Student: The target is UPF0223 protein FD02_GL001013, from Lactobacillales: MKPNYQYPLEPDWSTADMVAVTTFYSLVEDAYEKGVDRDNFLAAYRAFKQVVPDQMTEKRLGREFEQVSGYSLYHVVKAARAGAGQRIRLGGVRHD

The starting antibody Fv is: VH: EVQLVQSGAEVKKPGESLKISCKGSGYISLDDATGWVRQMPGKGLEWMGLIIMQVNLKEYSPSFQGQVTISADKSITTAYLQWSSLKASDTAMYYCARTDDDVDHGYASWGQGTLVTVSS VL: DIVMTQTPLSSPVTLGQPASISCRSSQSPPNEFGIQALSWLQQRPGQPPRLLIYEASNRFSGVPDRFSGSGAGTDFTLKISRVEAEDVGVYYCMQMLKGPFTFGGGTKVEIK

Structure prediction before any mutation:
Amino acid sequence: MKPNYQYPLEPDWSTADMVAVTTFYSLVEDAYEKGVDRDNFLAAYRAFKQVVPDQMTEKRLGREFEQVSGYSLYHVVKAARAGAGQRIRLGGVRHD
Amino acid sequence: EVQLVQSGAEVKKPGESLKISCKGSGYISLDDATGWVRQMPGKGLEWMGLIIMQVNLKEYSPSFQGQVTISADKSITTAYLQWSSLKASDTAMYYCARTDDDVDHGYASWGQGTLVTVSS
Amino acid sequence: DIVMTQTPLSSPVTLGQPASISCRSSQSPPNEFGIQALSWLQQRPGQPPRLLIYEASNRFSGVPDRFSGSGAGTDFTLKISRVEAEDVGVYYCMQMLKGPFTFGGGTKVEIK
Repeated sequence: MKPNYQYPLEPDWSTADMVAVTTFYSLVEDAYEKGVDRDNFLAAYRAFKQVVPDQMTEKRLGREFEQVSGYSLYHVVKAARAGAGQRIRLGGVRHD
Repeated sequence: EVQLVQSGAEVKKPGESLKISCKGSGYISLDDATGWVRQMPGKGLEWMGLIIMQVNLKEYSPSFQGQVTISADKSITTAYLQWSSLKASDTAMYYCARTDDDVDHGYASWGQGTLVTVSS
Repeated sequence: DIVMTQTPLSSPVTLGQPASISCRSSQSPPNEFGIQALSWLQQRPGQPPRLLIYEASNRFSGVPDRFSGSGAGTDFTLKISRVEAEDVGVYYCMQMLKGPFTFGGGTKVEIK
């Protein structure tokens, strides 16, 4: 059973925006926990970037997400973009 | 400036093992990929595989899966390419190359190459 | 595997004249944010490859502006507006979107 924690969300996002962002966060978790399809992950990242186009905001949300989850969205995004495999599975435990 | 310095040329016999290295210097991000590329004499470039040191993610071209081992020591920013039993057909120039923070879909830095000669 | 086909295999060019190199992929890879993960490399005689163009059209740092890349989908082009003696070498396209990553067969540019 996964630990429960609250995702970093902005109160002024629409319902559709919150779905895109939370879907992306869940795939970051999957990359560490059970693996994620690279194309699906990149599509979710694309949708996330539509909501959060600003790099500074993305970095802040990434820090907040890592603080609550122990997972780095940056490391998963880099693996998905720089890697060649169809499936992304990062080893180890959550980052603190 | 990022530099990739590879280990020196090797002359080996079939059946011998070999491990060559690619050491990064300058400002190196462990999240960038280090790839290995083969160039047989007079031939083009062939992608062999990659490693992302930060997360120890290794990926191989199917043509090289099971033929070589890619590894790294991230404490010294060094990637390795390794054969357990060399064949004469492994005679080639081997390059390492790295992506960059700003260039995810291109090899921005290249090592000088390691010439491996395998002959009886 | 995505096969990258380069033409011509050899491009002898008079100094100061343009050169054009074509690269065609066997399939249209998925687009990442409108970005084509296609790069162009130059390998001068006796040297390692070096990056010229990434993401189909972006010139890498330190690359002269006589080099330009264009294209999308399956068809990509590298152009050298005025060939100089230092441009002699073999040029490769490379796709880095779908593994295994693959190179074109190379195009030799030489001065005639």

Where is the site?

Tutor: It spans helical target residues within Arg38 to Arg46 and Tyr74 to Ala82, plus the loop from Gly83 onward. Binder residues carry VH or VL and are numbered sequentially along each chain; unprefixed residues are the target's. All structures and binding effects here are computed, not measured.

Student: What does alanine in place of VL Gly99 do?

Tutor: It is predicted to weaken binding greatly. This CDR-L3 glycine makes a backbone-to-backbone hydrogen bond with Ala84, whereas the variant has no reliable placement. So close an approach may leave no room for a methyl group.

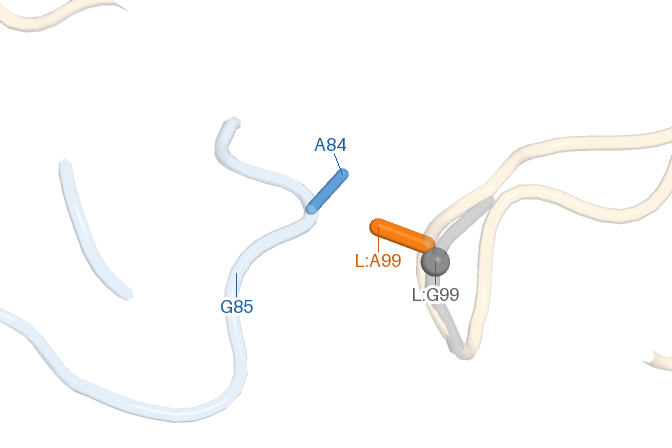
Alanine (orange) in place of VL Gly99 (gray), overlaid on the parent's pose, with target Ala84 and Gly85 (blue). In every panel, a dashed line is a polar contact in that particular model; the text goes by what most predictions agree on, which may be fewer bonds.

Student: And leucine in place of VL Phe33?

Tutor: That is predicted to boost binding. Phenylalanine rests against Arg46, while leucine reaches Leu42 too, suggesting that its branched chain fits this helix better. This variant becomes the parent, the design we build on.

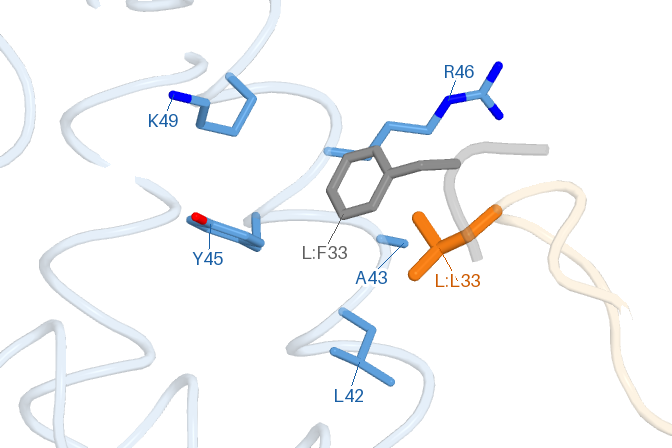
Leucine in place of VL Phe33, with target Leu42 and Arg46.

Student: What about arginine in place of VH Asp31, with tyrosine in place of VL Leu97?

Tutor: Predicted binding diminishes sharply. In the parent, the aspartate lies against Tyr74 and Lys78 and hydrogen-bonds to His75, while the leucine's backbone bonds to Arg38. The variant's arrangement is uncertain. Arginine might repel Lys78, but either replacement could be responsible.

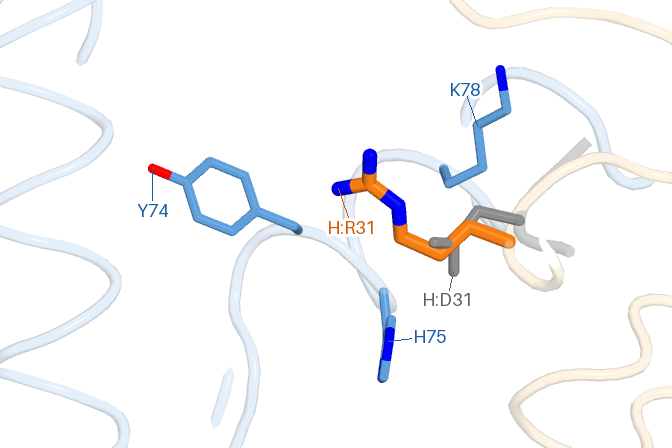
Arginine in place of VH Asp31, with target Tyr74, His75 and Lys78.

Student: And tryptophan in place of VL Leu97?

Tutor: Predicted binding holds steady, so leucine stays. Both residues reach Arg38 through the backbone, which may make side-chain size unimportant. A new hydrogen bond from VH His105 to the Arg81 backbone brings no evident benefit.

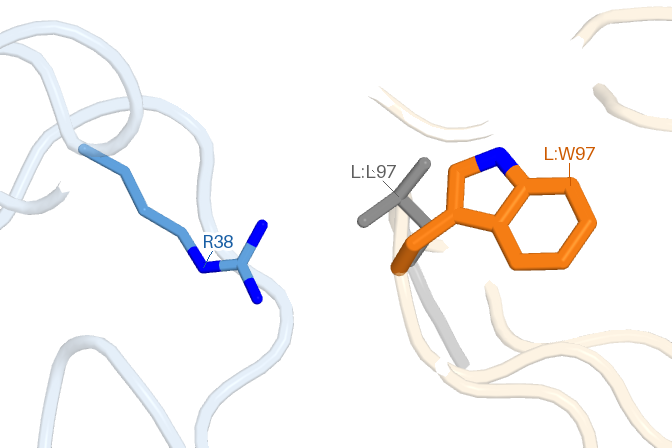
Tryptophan in place of VL Leu97, with target Arg38.

Student: How does tyrosine in place of VH Asp31 fare?

Tutor: It is predicted to weaken binding severely, and no dependable complex emerges. A bulky neutral ring probably cannot reproduce aspartate's bond to His75 or its charge match with Lys78.

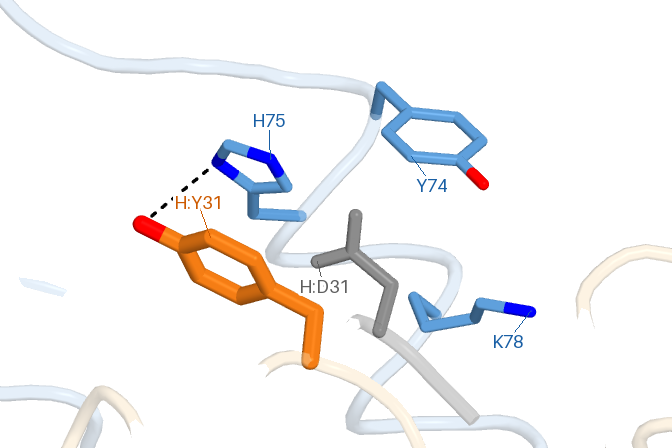
Tyrosine in place of VH Asp31, with target Tyr74, His75 and Lys78.

Student: And leucine in place of VL Gly99?

Tutor: Modelled binding diminishes greatly. Glycine's backbone bond to Ala84 gives way to an uncertain placement. Since alanine behaves likewise, the loop may need glycine's tiny size or its unusual backbone angles.

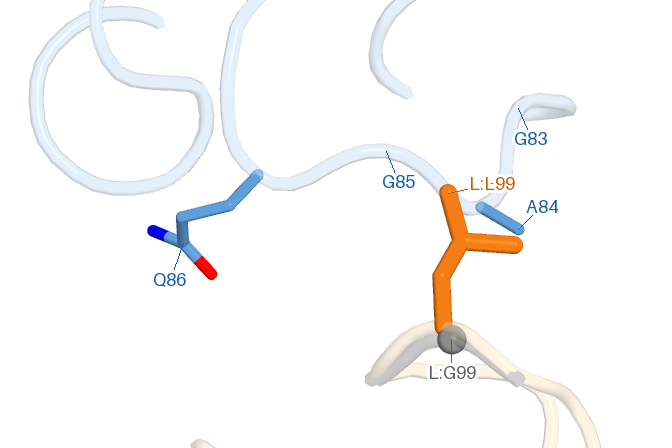
Leucine in place of VL Gly99, overlaid on the parent's pose, with target Gly83 to Gln86.

Student: Suppose we combine glutamate in place of VH Asp31 with tyrosine in place of VL Phe101?

Tutor: The pair is predicted to weaken binding drastically. The parent's aspartate bonds to His75 and its phenylalanine meets Ala84, but the variant's contacts are unclear. Charge is preserved, so the extra methylene, the added hydroxyl or both may spoil a close fit.

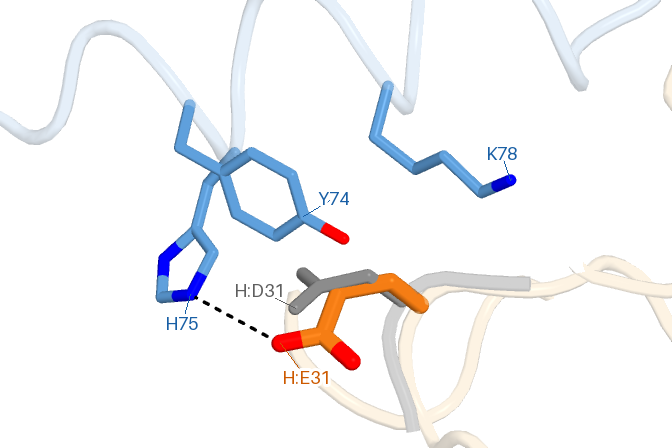
Glutamate in place of VH Asp31, with target Tyr74, His75 and Lys78.

Student: What about serine in place of VH Asp101, with phenylalanine in place of VL Leu33?

Tutor: Predicted binding is about unchanged, and the parent stays. Serine only grazes Lys78, where aspartate forms a salt bridge. Phenylalanine meets Tyr45 and Arg46 instead of leucine's Leu42 and Arg46. The two effects cannot be separated here.

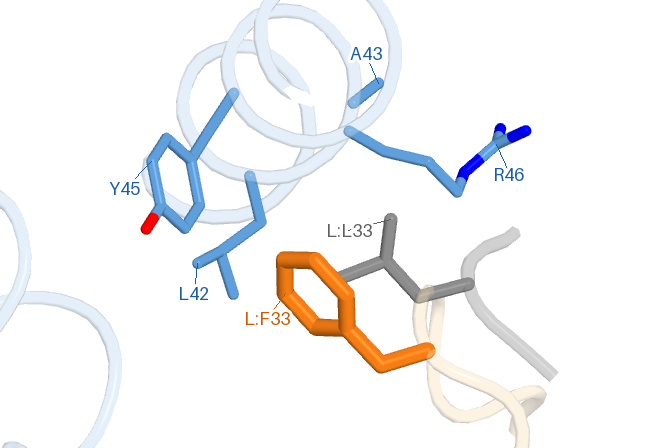
Phenylalanine in place of VL Leu33, with target Leu42, Tyr45 and Arg46.

Student: And glutamate in place of VH Ile52?

Tutor: That is predicted to diminish binding greatly. This CDR-H2 isoleucine covers Ala79 and Ala82, while the variant cannot be placed with confidence. Burying a charge against two methyl groups is probably costly.

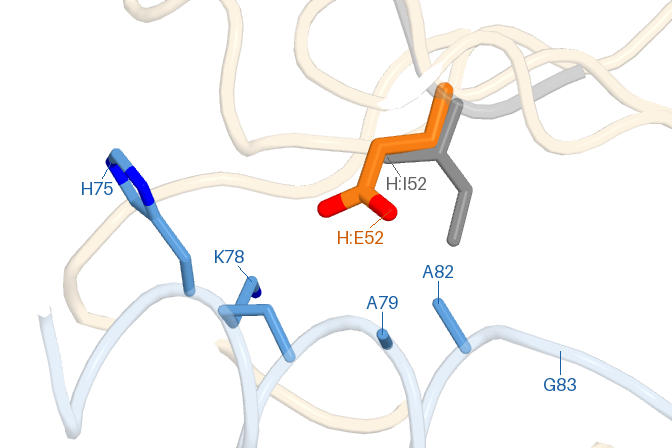
Glutamate in place of VH Ile52, with target Ala79 and Ala82.

Student: What does arginine in place of VH Ala33 do?

Tutor: Binding is predicted to weaken sharply. The alanine nestles against Ala82, and arginine yields no trustworthy arrangement. A long, charged side chain likely cannot fit there.

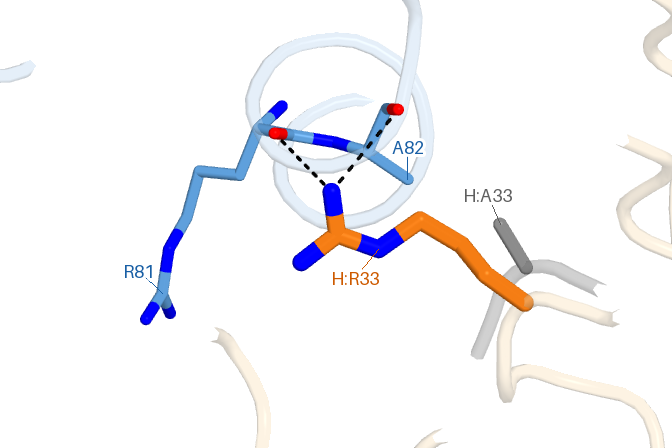
Arginine in place of VH Ala33, with target Arg81 and Ala82.

Student: And phenylalanine in place of VH Asp31, with tyrosine in place of VH Asn56?

Tutor: Together they are predicted to diminish binding severely, leaving the complex uncertain. The asparagine has no lasting target contact, whereas the aspartate bonds to His75. Losing aspartate is the likelier cause, given the earlier tyrosine there, though this pair cannot prove it.

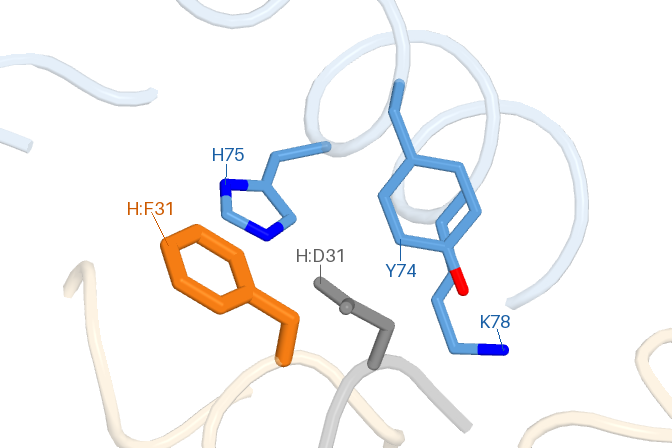
Phenylalanine in place of VH Asp31, with target Tyr74, His75 and Lys78.

Student: How about tyrosine in place of VL Glu32?

Tutor: Predicted binding stays level, so it is not kept. Tyrosine retains the backbone bond to Arg46 and adds packing against Asp39, Leu42 and Ala43. VH His105 gains its bond to Arg81, but VL Leu33 loses touch with Arg46. Extra contact need not mean a better design.

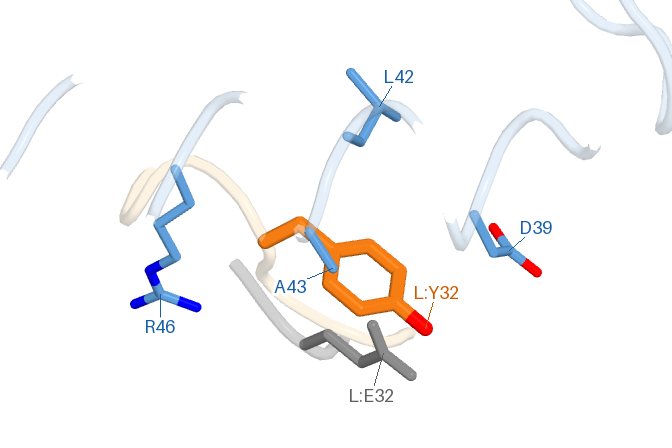
Tyrosine in place of VL Glu32, with target Asp39, Leu42, Ala43 and Arg46.

Student: And threonine in place of VL Glu32?

Tutor: This is predicted to strengthen binding, and it becomes the parent. Threonine keeps the backbone bond to Arg46 and adds a hydrogen bond to Asp39. Tyrosine also removes the negative charge, so the short hydroxyl-bearing chain seems a better explanation than relief of repulsion alone. Elsewhere, VH Asp31 settles against His75, VH Leu57 meets Leu90 and VH His105 bonds to the Arg81 backbone, while VL Leu33 leaves Arg46.

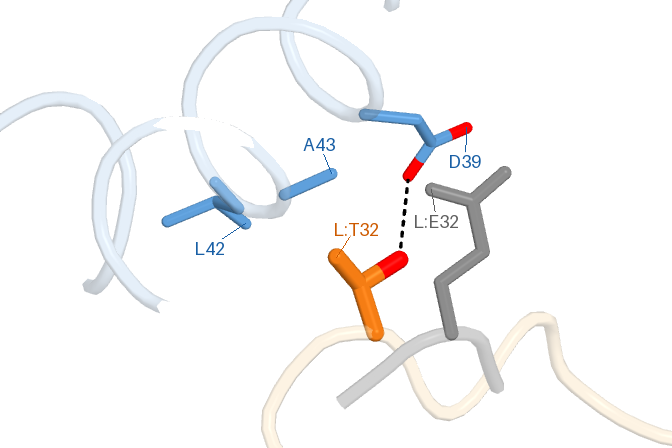
Threonine in place of VL Glu32, with target Asp39, Leu42 and Ala43.

Student: What about leucine in place of VH Ile52, with serine in place of VH Asp101?

Tutor: They are predicted to weaken binding, so neither is kept. Leucine touches Ala79 but misses isoleucine's Ala82, and serine loses aspartate's faint contact with Lys78. Packing also disappears between VH Asp31 and His75, and between VH Leu57 and Leu90. Isoleucine's branching may suit the alanine patch, though that replacement is not isolated.

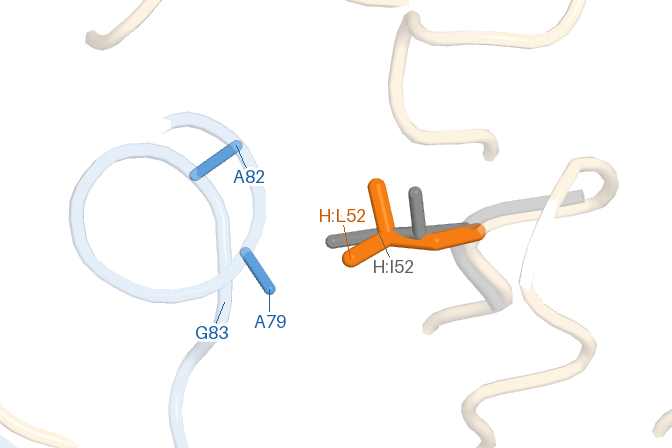
Leucine in place of VH Ile52, with target Ala79, Ala82 and Gly83.

Student: And asparagine in place of VH Ser29, with leucine in place of VL Pro29?

Tutor: The combination is predicted to boost binding, and both enter the parent. Asparagine hydrogen-bonds to Tyr74, where serine has no stable contact, perhaps because the amide reaches farther. Neither proline nor leucine steadily touches the target. VL Leu33 regains Arg46, while the VH Leu57 and VH His105 contacts lapse. Removing proline could reshape CDR-L1, so neither replacement earns sole credit.

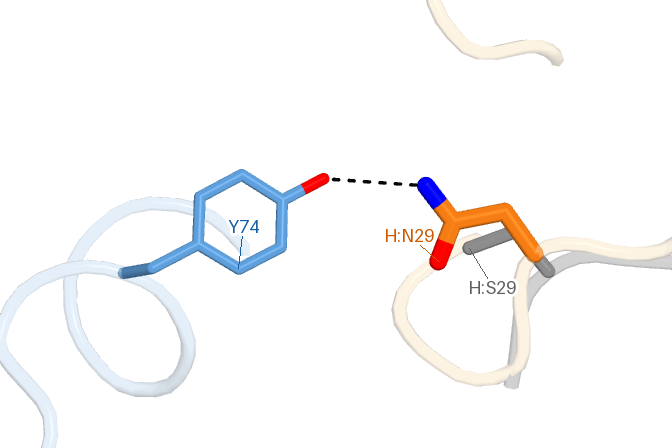
Asparagine in place of VH Ser29, with target Tyr74.

Student: What about asparagine in place of VH Asp32, with isoleucine in place of VL Thr32?

Tutor: Predicted binding is much the same, and the parent stays. The salt bridge to Lys78 becomes a hydrogen bond. Isoleucine loses threonine's bond to Asp39 but keeps its packing against Leu42 and Ala43 and its backbone bond to Arg46. Their shared branched shape may therefore matter alongside the hydroxyl.

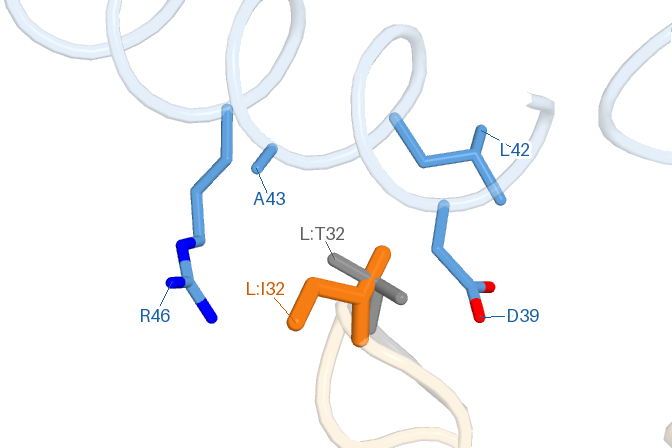
Isoleucine in place of VL Thr32, with target Asp39, Leu42, Ala43 and Arg46.

Student: Which design ranks highest overall?

Tutor: The one carrying VH Asn29 with VL Leu29, VL Thr32 and VL Leu33. Together they are predicted to strengthen binding greatly over the start, with a confidently modelled interface. Its sequence is: VH: EVQLVQSGAEVKKPGESLKISCKGSGYINLDDATGWVRQMPGKGLEWMGLIIMQVNLKEYSPSFQGQVTISADKSITTAYLQWSSLKASDTAMYYCARTDDDVDHGYASWGQGTLVTVSS VL: DIVMTQTPLSSPVTLGQPASISCRSSQSLPNTLGIQALSWLQQRPGQPPRLLIYEASNRFSGVPDRFSGSGAGTDFTLKISRVEAEDVGVYYCMQMLKGPFTFGGGTKVEIK

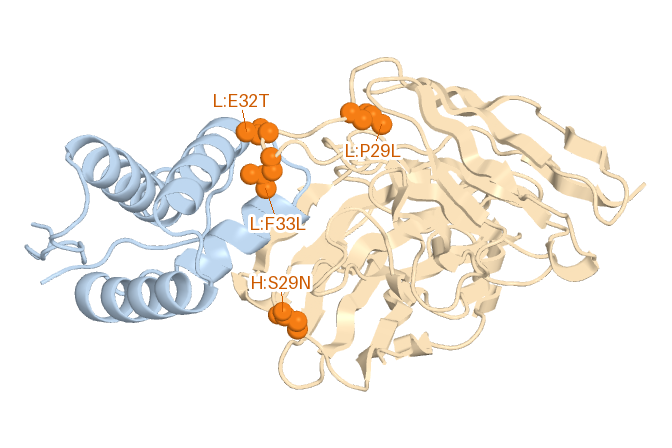
The whole final complex, with the target pale blue, the binder pale orange and side chains that differ from the start as orange spheres.

Student: So what does this target want from a binder?

Tutor: Around Tyr74, His75, Lys78 and Arg81, the predictions favor short polar and acidic partners, notably VH Asp31, accompanied by VH Asn29, VH Asp32 and VH Asp104. The Ala79 and Ala82 patch suits nonpolar VH Ile52 and small VH Ala33. The Gly83 to Gly85 loop calls for VL Gly99 and is also held by VH Trp47, VH Leu50, VH Glu59 and VL Phe101. Along Asp39 to Arg46, compact, branched VL Thr32 and VL Leu33 are favored.

The predictions argue against enlarging VL Gly99, putting bulk at VH Asp31, or pushing long charged side chains against the target's alanine patch.